Designing an antibody against a tetratricopeptide repeat protein

The target is a tetratricopeptide repeat protein from Gammaproteobacteria, or possibly one domain of it. The site is a mostly helical surface with a short loop, and the binder is an antibody Fv.

Target: MDTIIKQAIELRKEAKYQESRDLLATLLDDEKYAAKAHLHIAWSYDNQGKEQQAIEHYVLSLSGVLSSVERFDALFGLASTYRSLGLYAEALSYFEQTK

Starting antibody: VH: EVQLVESGGGLVQPGGSLRLSCAASGFISDLSLSHWVRQAPGKGLEWIGEIFPPSGLTNVHEKFKDRFTISVDKAKNSAYLQMNSLRAEDTAVYYCTRFFLDLKSLSLAEVWGQGTLVTVSS VL: DIQLTQSPSSLSASVGDRVTITCRASESIYSEKPDALQWYQQKPGKAPKLLIYAASILQSGVPSRFSGSGSGTDFTLTISSLQPEDFATYYCQQLGSGPTFGQGTKLEIK

The predicted pose of the binder on its target:
């Protein structure tokens, strides 16, 4: 499992983003590692500039078991990604999905 | 504006229990973490633990896991610290915090309550 | 747990001085992006106030004379021109292994 995460990180660093995400997806049914896998999937999408998909996975990671630093990383990633979508963030608050 | 108010502190005997409350007012997005931190008189800051309110999942420092429990009541916008088997060394001001994504500024923000004093003494 | 050691434990300075406080971690603070290292200011009788998160990012509303730098094990808080309201105790905090605070640095009027 930690080997899978390490391999996925190396694939992402080599810009093999879909391969990295495919490897991480094998962990999504494991309650112990699913949240961590989502965080790394989010980073993969973020590196590609696919902000909407990155946001989805940051949120999924925060709903599971994470260490304190991983929770900080997920929130930081969300803030950074929403800032990249500045105008869209204003539109999101307007639609009020949290009503 | 987000404000936090702690309550529930006071004098308790060793071995006793207290439940601290942290009530939030103002809007805080669900993208937030609630923390508890304490400070003994004349001493530095000590992290106790955190909870992610939407999921209710906690991280509590190993030092406190067997005696302290963190929980939330989302309907009341409140977090709680349940402290059991209290010792003299637990005498401190207890703070709650919220670390959250501020949707207006799209940046992370953190607010602290004023603190509530817990004194553990015979 | 990662232990944080601040230097100095206390210092005296005058208004207008440039002040540097360091925070050294017992091991590298793991974070893919960025280092989870915060700086706090606390005045007597008050709750701490967040100044900087992620080692170098200023909290909204914090004056630009405050800055943070560093990575891995060595971090620095700098106040470029000390103001009367900056006399306080400063703490660093890491969120890595077993979140911890440094022991604090008390900044006093000379």
């Amino acid at each position: 499992m930690d080997t899978i995460i390490k391999q996925a990180i190396e694939l992402r660093k080599e810009a093999k983003y879909q391969e990295s995400r495919d490897l991480l997806a094998t962990l999504l049914d494991d309650e112990k590692y699913a949240a961590k896998a989502h965080l790394h999937i989010a980073w993969s999408y973020d590196n590609q500039g696919k902000e909407q998909q990155a946001i989805e996975h940051y949120v999924l990671s925060l709903s599971g078991v994470l260490s304190s630093v991983e929770r900080f990383d997920a929130l930081f990633g969300l803030a950074s990604t929403y800032r990249s979508l500045g105008l869209y963030a204003e539109a999101l608050s307007y639609f009020e999905q949290t009503k | 504006e987000v404000q936090l108010v702690e309550s529930g502190g006071g004098l308790v005997q060793p071995g006793g229990s207290l439940r601290l409350s942290c009530a939030a007012s103002g809007f805080i997005s669900d993208l937030s973490l609630s923390h508890w931190v304490r400070q003994a008189p004349g001493k530095g800051l000590e992290w106790i633990g955190e909870i992610f309110p939407p999921s209710g999942l906690t991280n509590v420092h190993e030092k406190f896991k067997d005696r302290f429990t963190i929980s939330v009541d989302k309907a009341k916008n409140s977090a709680y610290l349940q402290m059991n088997s209290l010792r003299a060394e637990d005498t401190a001001v207890y703070y709650c915090t919220r670390f959250f994504l501020d949707l207006k500024s799209l940046s992370l923000a953190e607010v602290w309550g004023q603190g509530t004093l817990v004194t553990v003494s015979s | 747990d990662i232990q944080l050691t601040q230097s100095p434990s206390s210092l005296s300075a005058s208004v207008g001085d440039r002040v540097t406080i360091t925070c050294r971690a017992s091991e590298s603070i793991y974070s893919e992006k960025p280092d989870a290292l915060q700086w706090y200011q606390q005045k007597p009788g008050k709750a701490p106030k967040l100044l900087i998160y992620a080692a170098s990012i200023l909290q909204s509303g914090v004056p630009s004379r405050f800055s943070g730098s560093g990575s891995g094990t060595d971090f620095t808080l700098t106040i470029s021109s000390l103001q009367p309201e900056d006399f306080a105790t400063y703490y660093c905090q890491q969120l890595g292994s077993g979140p911890t605070f440094g022991q604090g640095t008390k900044l006093e009027i000379k």

Numbering is sequential along each chain. Antibody residues are marked heavy or light, and the rest belong to the target. All structures and outcomes here come from computation, not experiment. Each candidate is built on and compared with the current lead, initially the starting antibody.

1. Are heavy F52S and light K33G likely to reinforce the interaction with the target? Yes, the prediction improves, and this candidate becomes the current lead. Heavy Phe52 rests against Leu62, whereas the small serine only grazes Arg71. Light position 33 makes glancing contact before and after. Heavy Leu101 gains Leu78, but Arg71 loses its salt bridge to heavy Glu50 and its hydrogen bond with heavy Leu57, so the contacts do not readily explain the gain.

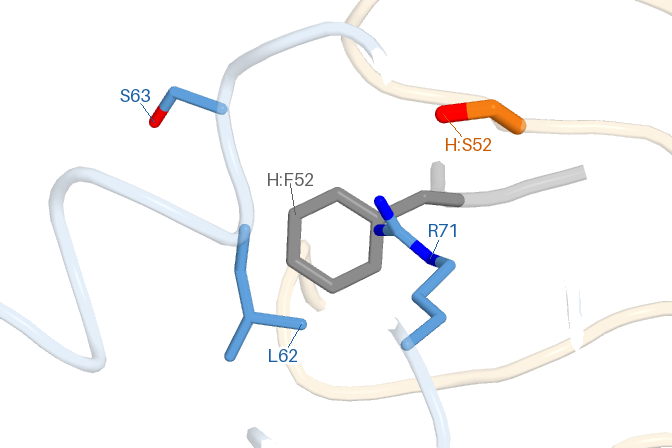
Heavy F52S near target Leu62, Ser63 and Arg71, with the old side chain gray, the new one orange and the target's residues blue. In every panel, a dashed line is a polar contact in that particular model; some don't hold up in repeat predictions, and the text doesn't count them.

2. Would heavy D30T and light L95G help or hurt? They hurt badly in the model, and both are dropped. Light Leu95 in CDR-L3 lies against Val69 and Phe72, while glycine offers only a backbone hydrogen bond to Val69. Heavy position 30 gives up contacts that are already faint. Lost hydrophobic packing is the likelier cause, though the mutations arrive together.

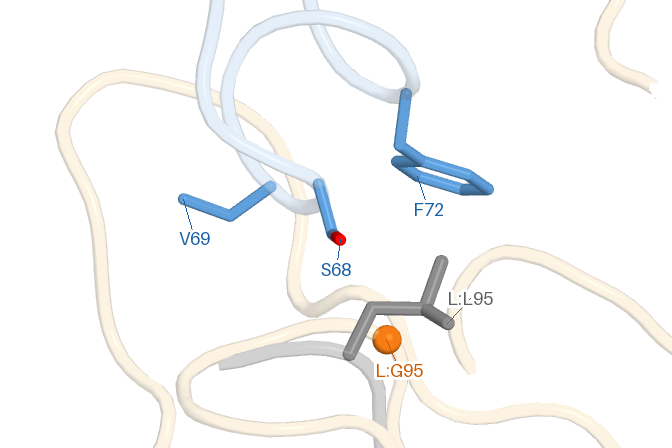
Light L95G beside target Ser68, Val69 and Phe72.

3. Does a candidate with light I57T and light L95Q hold onto the target as well as before? No, it is predicted to hold less well, so the current lead stands. Light Thr57 only brushes Phe76, which isoleucine sits against, and light Gln95 keeps Phe72 but loses Val69. Both swaps put polar groups beside nonpolar target residues, probably a poor match.

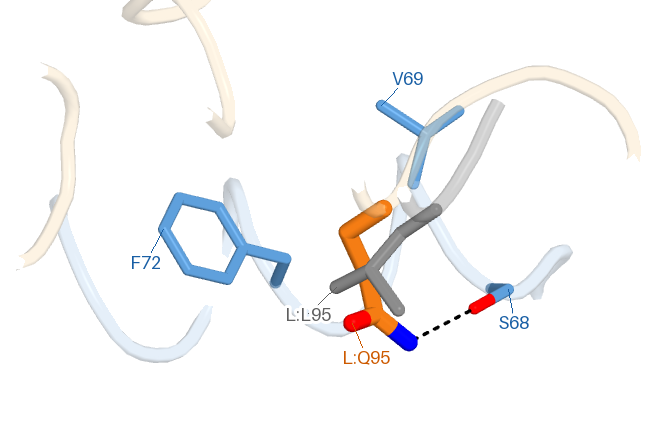
Light L95Q with target Ser68, Val69 and Phe72.

4. Are light E32R and light L95Y likely to strengthen the interaction? No, they likely undermine it severely, and neither is kept. Light Glu32 forms a salt bridge with Arg12 and leans on Ile9 and Trp43. Arginine loses nearly all of this and brings a like charge toward Arg12. Light Tyr95 finds no lasting contact, leaving Val69 and Phe72 without their leucine partner.

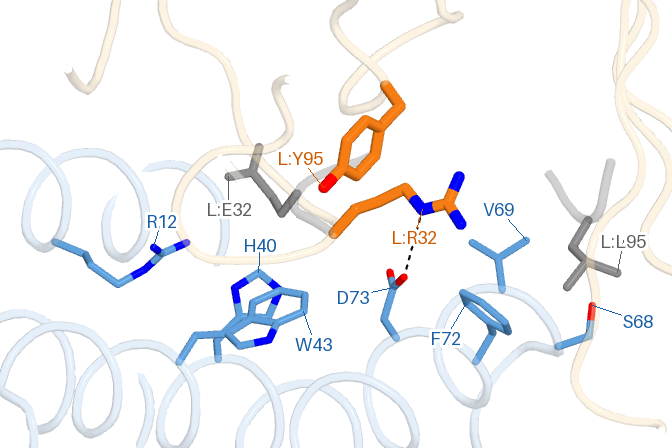
Light E32R and L95Y among target Arg12, Trp43, Val69, Phe72 and Asp73.

5. Would heavy L33Y and light G33Y help or hurt? The computed interaction suffers, and the current lead stays. Heavy Tyr33 keeps Arg71 and trades contact with Ser68 for a hydrogen bond to the Leu62 backbone. Light Tyr33 settles against Trp43 and Phe76, while neighboring light Glu32 loses Ile9. The new contacts look attractive and leave the decline unexplained, unless the rings crowd their surroundings.

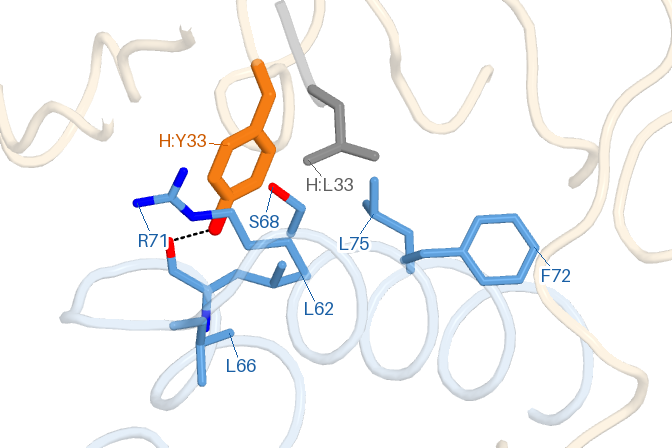
Heavy L33Y near target Leu62, Ser68, Arg71 and Leu75.

6. With heavy S52E and light P34Y, does the antibody hold on as well? No, its predicted hold is far weaker, and the pair is discarded. Heavy Glu52 gains a salt bridge with Arg71. Light Tyr34 keeps proline's contact with Phe76, reaches Phe72 and hydrogen-bonds to Asp73, although light Glu32 again loses Ile9. These contacts cannot account for the drop, but proline may be holding CDR-L1 in a useful shape.

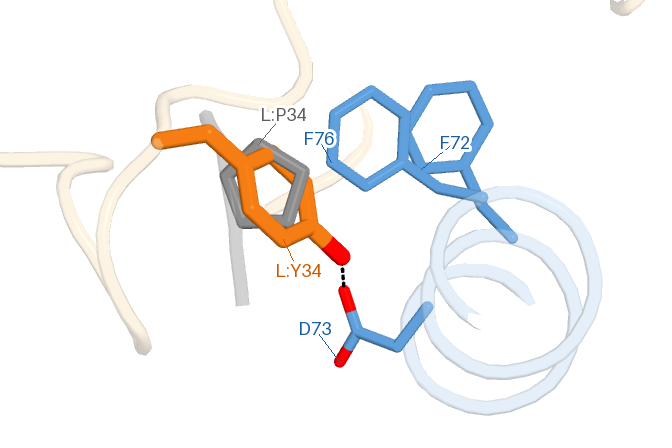
Light P34Y beside target Phe72, Asp73 and Phe76.

7. Are heavy L33I and heavy L57N likely to reinforce the interaction? Yes, the model favors them, and this candidate becomes the current lead. Heavy Ile33 keeps Arg71 and exchanges Ser68 for Leu75, a natural partner for an aliphatic side chain. Heavy Asn57 stays against Val65 and restores a backbone hydrogen bond to Arg71. The salt bridge from heavy Glu50 returns too, suggesting a better overall fit around that arginine.

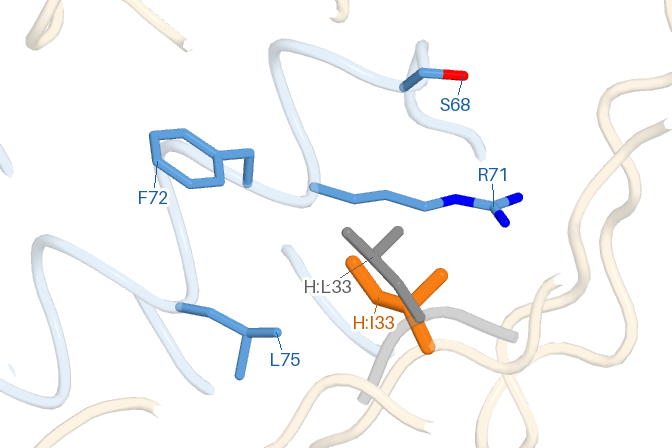
Heavy L33I with target Ser68, Arg71, Phe72 and Leu75.

8. Would heavy L106M and heavy S107P help or hurt? They are predicted to hurt greatly and are set aside. Heavy Leu106 in CDR-H3 lies against Tyr82 and Arg83, but the pose shifts and methionine lands on Asp46 and Asn47. Heavy position 107 moves from skimming Ala79 and Arg83 to skimming Asn47. Proline restricts the backbone and may reshape the loop, though methionine could share the blame.

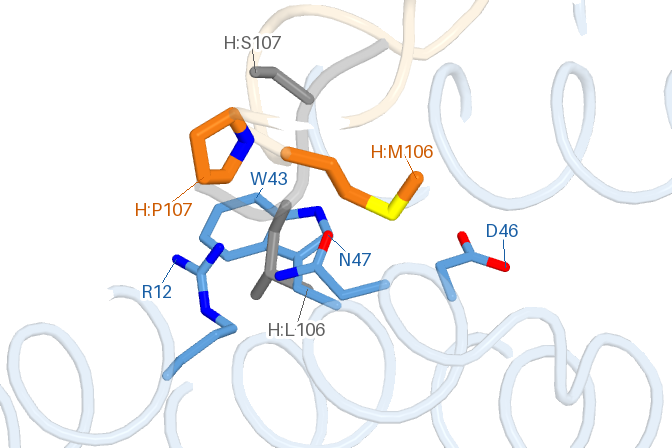
Heavy L106M and S107P near target Trp43, Asp46 and Asn47, with the old binder laid onto the new pose.

9. Does a candidate with heavy I33Y, heavy L103E and light E32S hold on as well as before? No, its modelled hold is weaker, so nothing carries forward. Light Ser32 retains Trp43 but loses Ile9 and glutamate's salt bridges, which in the current lead reach Arg12 and Lys13. Heavy Glu103 largely withdraws from Leu92. Heavy Tyr33 keeps isoleucine's partners, yet Arg71 loses its bonds with heavy Glu50 and heavy Asn57. The missing charge pairs plausibly contribute.

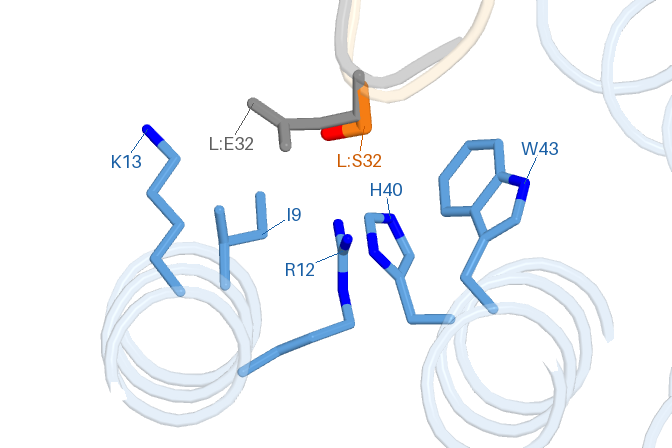
Light E32S beside target Ile9, Arg12, Lys13 and Trp43.

10. Are heavy F27I and heavy D30T likely to reinforce the interaction? No, they likely leave it about as is, and the current lead remains. Heavy position 27 makes no persistent contact with either residue. Heavy Thr30 meets Lys99 more fully than aspartate does, and heavy Ser29 picks up Phe95. This edge seems tolerant, which adds to the suspicion that light L95G causes the drop in candidate 2.

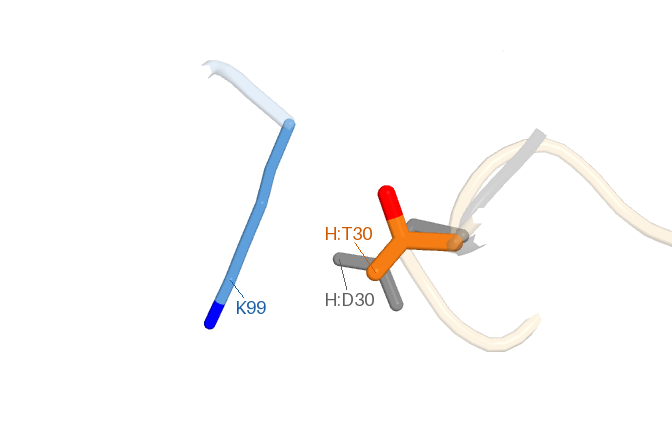
Heavy D30T next to target Lys99.

11. Would heavy L31I, heavy I33R and heavy L101T help or hurt? They hurt severely in the prediction, and all are dropped. The candidate cannot be placed reliably, so its new contacts are unknown. In the current lead, heavy Leu31 meets Leu62, heavy Ile33 meets Arg71 and Leu75, and heavy Leu101 covers Leu78, Ala79 and Tyr82. An arginine facing Arg71 and a shorter, polar threonine on a hydrophobic patch are both plausible liabilities.

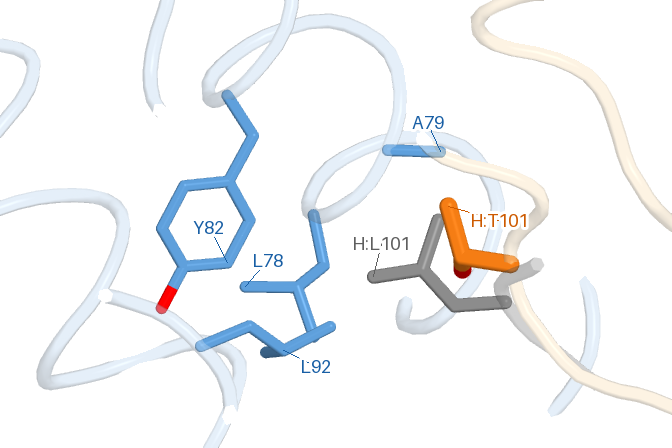
Heavy L101T near target Leu78, Ala79 and Tyr82, with the variant laid onto the earlier design's pose.

12. With heavy D30G and heavy E50G, does the antibody hold on as well? No, it is expected to hold far less well, and the current lead stays. Heavy Glu50 hydrogen-bonds to Ser68 and pairs with Arg71, and glycine does neither. Arg71 also loses heavy Asn57, bonding instead to the backbone at heavy Gly30 and heavy Ser32. Those replacements seem a poor substitute for the network around the glutamate.

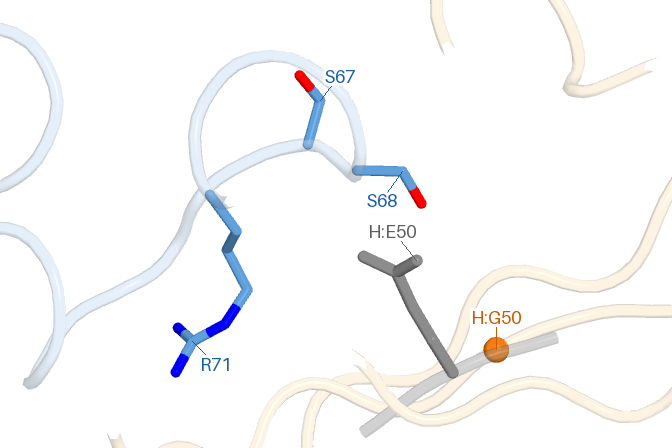
Heavy E50G with target Ser67, Ser68 and Arg71.

13. Are heavy P54L, heavy N59L and heavy L106V likely to reinforce the interaction? Yes, the prediction improves, making this the current lead. Heavy Leu54 nestles against Leu62 and Ser63, which proline only grazes. Heavy Leu59 trades a hydrogen bond to the Leu66 backbone for contact with Ser67, Ser68 and Arg71. Heavy Val106 keeps Tyr82 and Arg83, and heavy Ser105 gains a backbone hydrogen bond to Arg83. Fuller packing may explain the gain, but no single mutation can claim it.

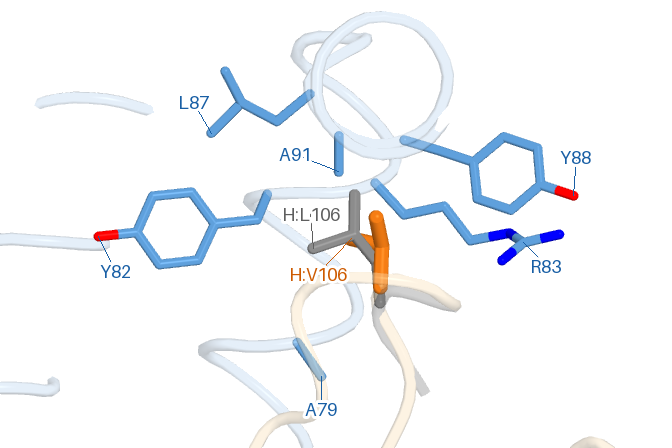
Heavy L106V beside target Ala79, Tyr82, Arg83 and Tyr88.

14. Would heavy N57D and heavy L108Q help or hurt? The model says they hurt a great deal, and neither is retained. Heavy Asp57 keeps the backbone hydrogen bond to Arg71, adds a salt bridge to it and touches Val65. Heavy Leu108 spans Leu75, Phe76 and Ala79, whereas glutamine reaches only Phe76. Heavy Ile33 also slips off Leu75. Losing hydrophobic contact here probably outweighs the added charge pair.

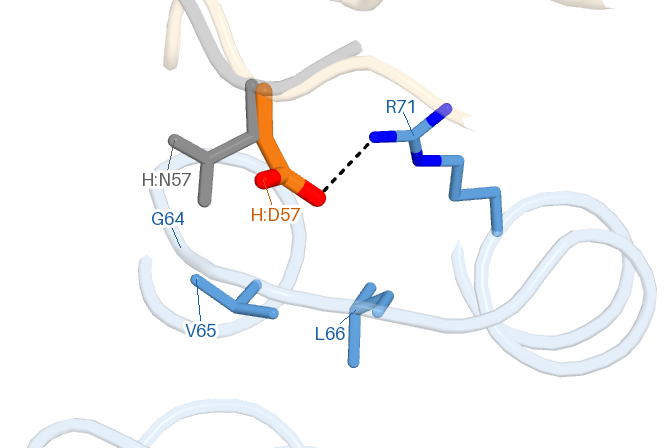
Heavy N57D near target Gly64, Val65, Leu66 and Arg71.

15. Does a candidate with heavy S52G and heavy S105N hold on as well as before? Yes, about as well in the model, so the current lead is unchanged. Heavy Gly52 forfeits serine's hydrogen bond to the Leu62 backbone, which appears dispensable. Heavy Asn105 preserves the bond to Arg83, as one might expect of a contact made through the backbone.

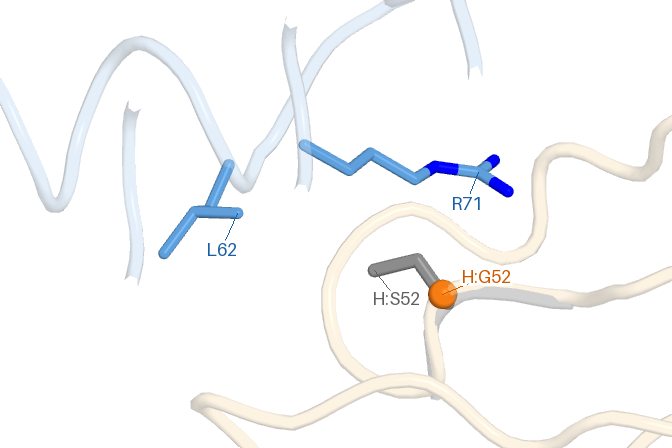
Heavy S52G with target Leu62 and Arg71.

16. Are light Q38E and light Y53G likely to reinforce the interaction? No, they likely undermine it, and both are left out. Light position 38 only brushes Phe72 either way. Light Tyr53, a framework residue, rests against Phe72 and Phe76, while glycine reaches neither. Light Ala54 also loses Phe72, and light Leu95 loses side-chain contact with Ser68 and Val69. Removing the aromatic ring seems the likelier cause.

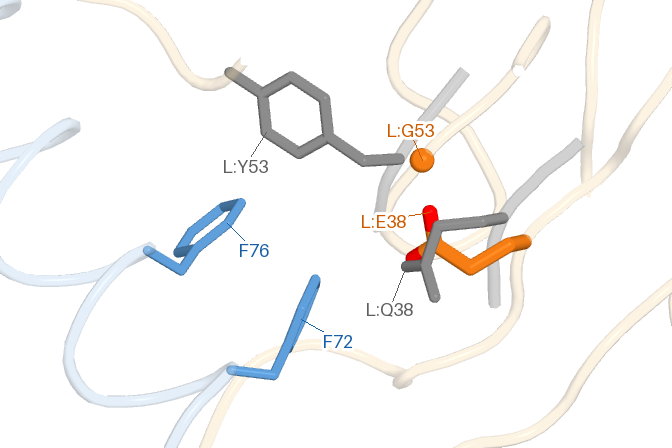
Light Y53G and Q38E beside target Phe72 and Phe76.

The best design overall is candidate 13, carrying heavy L33I, F52S, P54L, L57N, N59L and L106V with light K33G. It is predicted to bind far better than the starting antibody, with a confidently modelled interface.

Final antibody: VH: EVQLVESGGGLVQPGGSLRLSCAASGFISDLSISHWVRQAPGKGLEWIGEISPLSGNTLVHEKFKDRFTISVDKAKNSAYLQMNSLRAEDTAVYYCTRFFLDLKSVSLAEVWGQGTLVTVSS VL: DIQLTQSPSSLSASVGDRVTITCRASESIYSEGPDALQWYQQKPGKAPKLLIYAASILQSGVPSRFSGSGSGTDFTLTISSLQPEDFATYYCQQLGSGPTFGQGTKLEIK

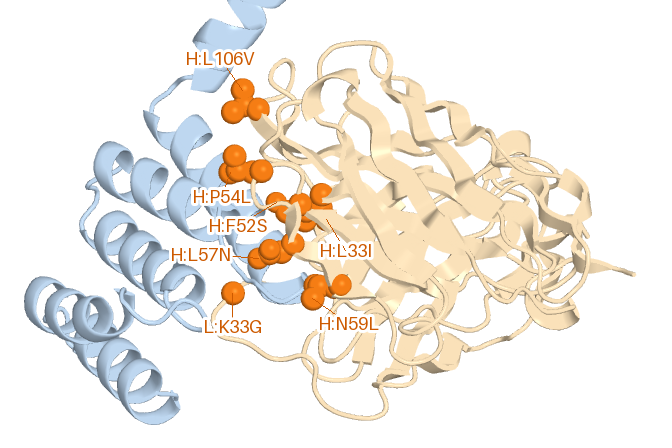
The whole final complex, with the target pale blue, the binder pale orange and side chains that differ from the start as orange spheres.

So what does this target want? Every candidate combines mutations, so the lessons for single positions are inferences. The predictions favor hydrophobic cover across Val69, Phe72, Leu75, Phe76, Ala79 and Tyr82. That means leucine at heavy 101, heavy 108 and light 95, aliphatic residues at heavy 33, heavy 106 and light 57, and an aromatic at light 53. Heavy Phe99, never varied, also lies on this patch.

They also favor acids opposite the target's basic residues: heavy Glu50 for Arg71 and Ser68, and light Glu32 for Arg12 and Lys13. Along the stretch from Leu62 to Arg71, the preferred combination is a small residue at heavy 52, asparagine at heavy 57 and leucines at heavy 54 and 59. Heavy 27, 30 and 105 appear more forgiving.

The predictions argue against polar residues or glycine on the hydrophobic patch, arginine opposite arginine, tyrosine at heavy 33 or light 95, and adding proline at heavy 107 or removing it at light 34. An extra salt bridge or hydrogen bond does not by itself signal a better design.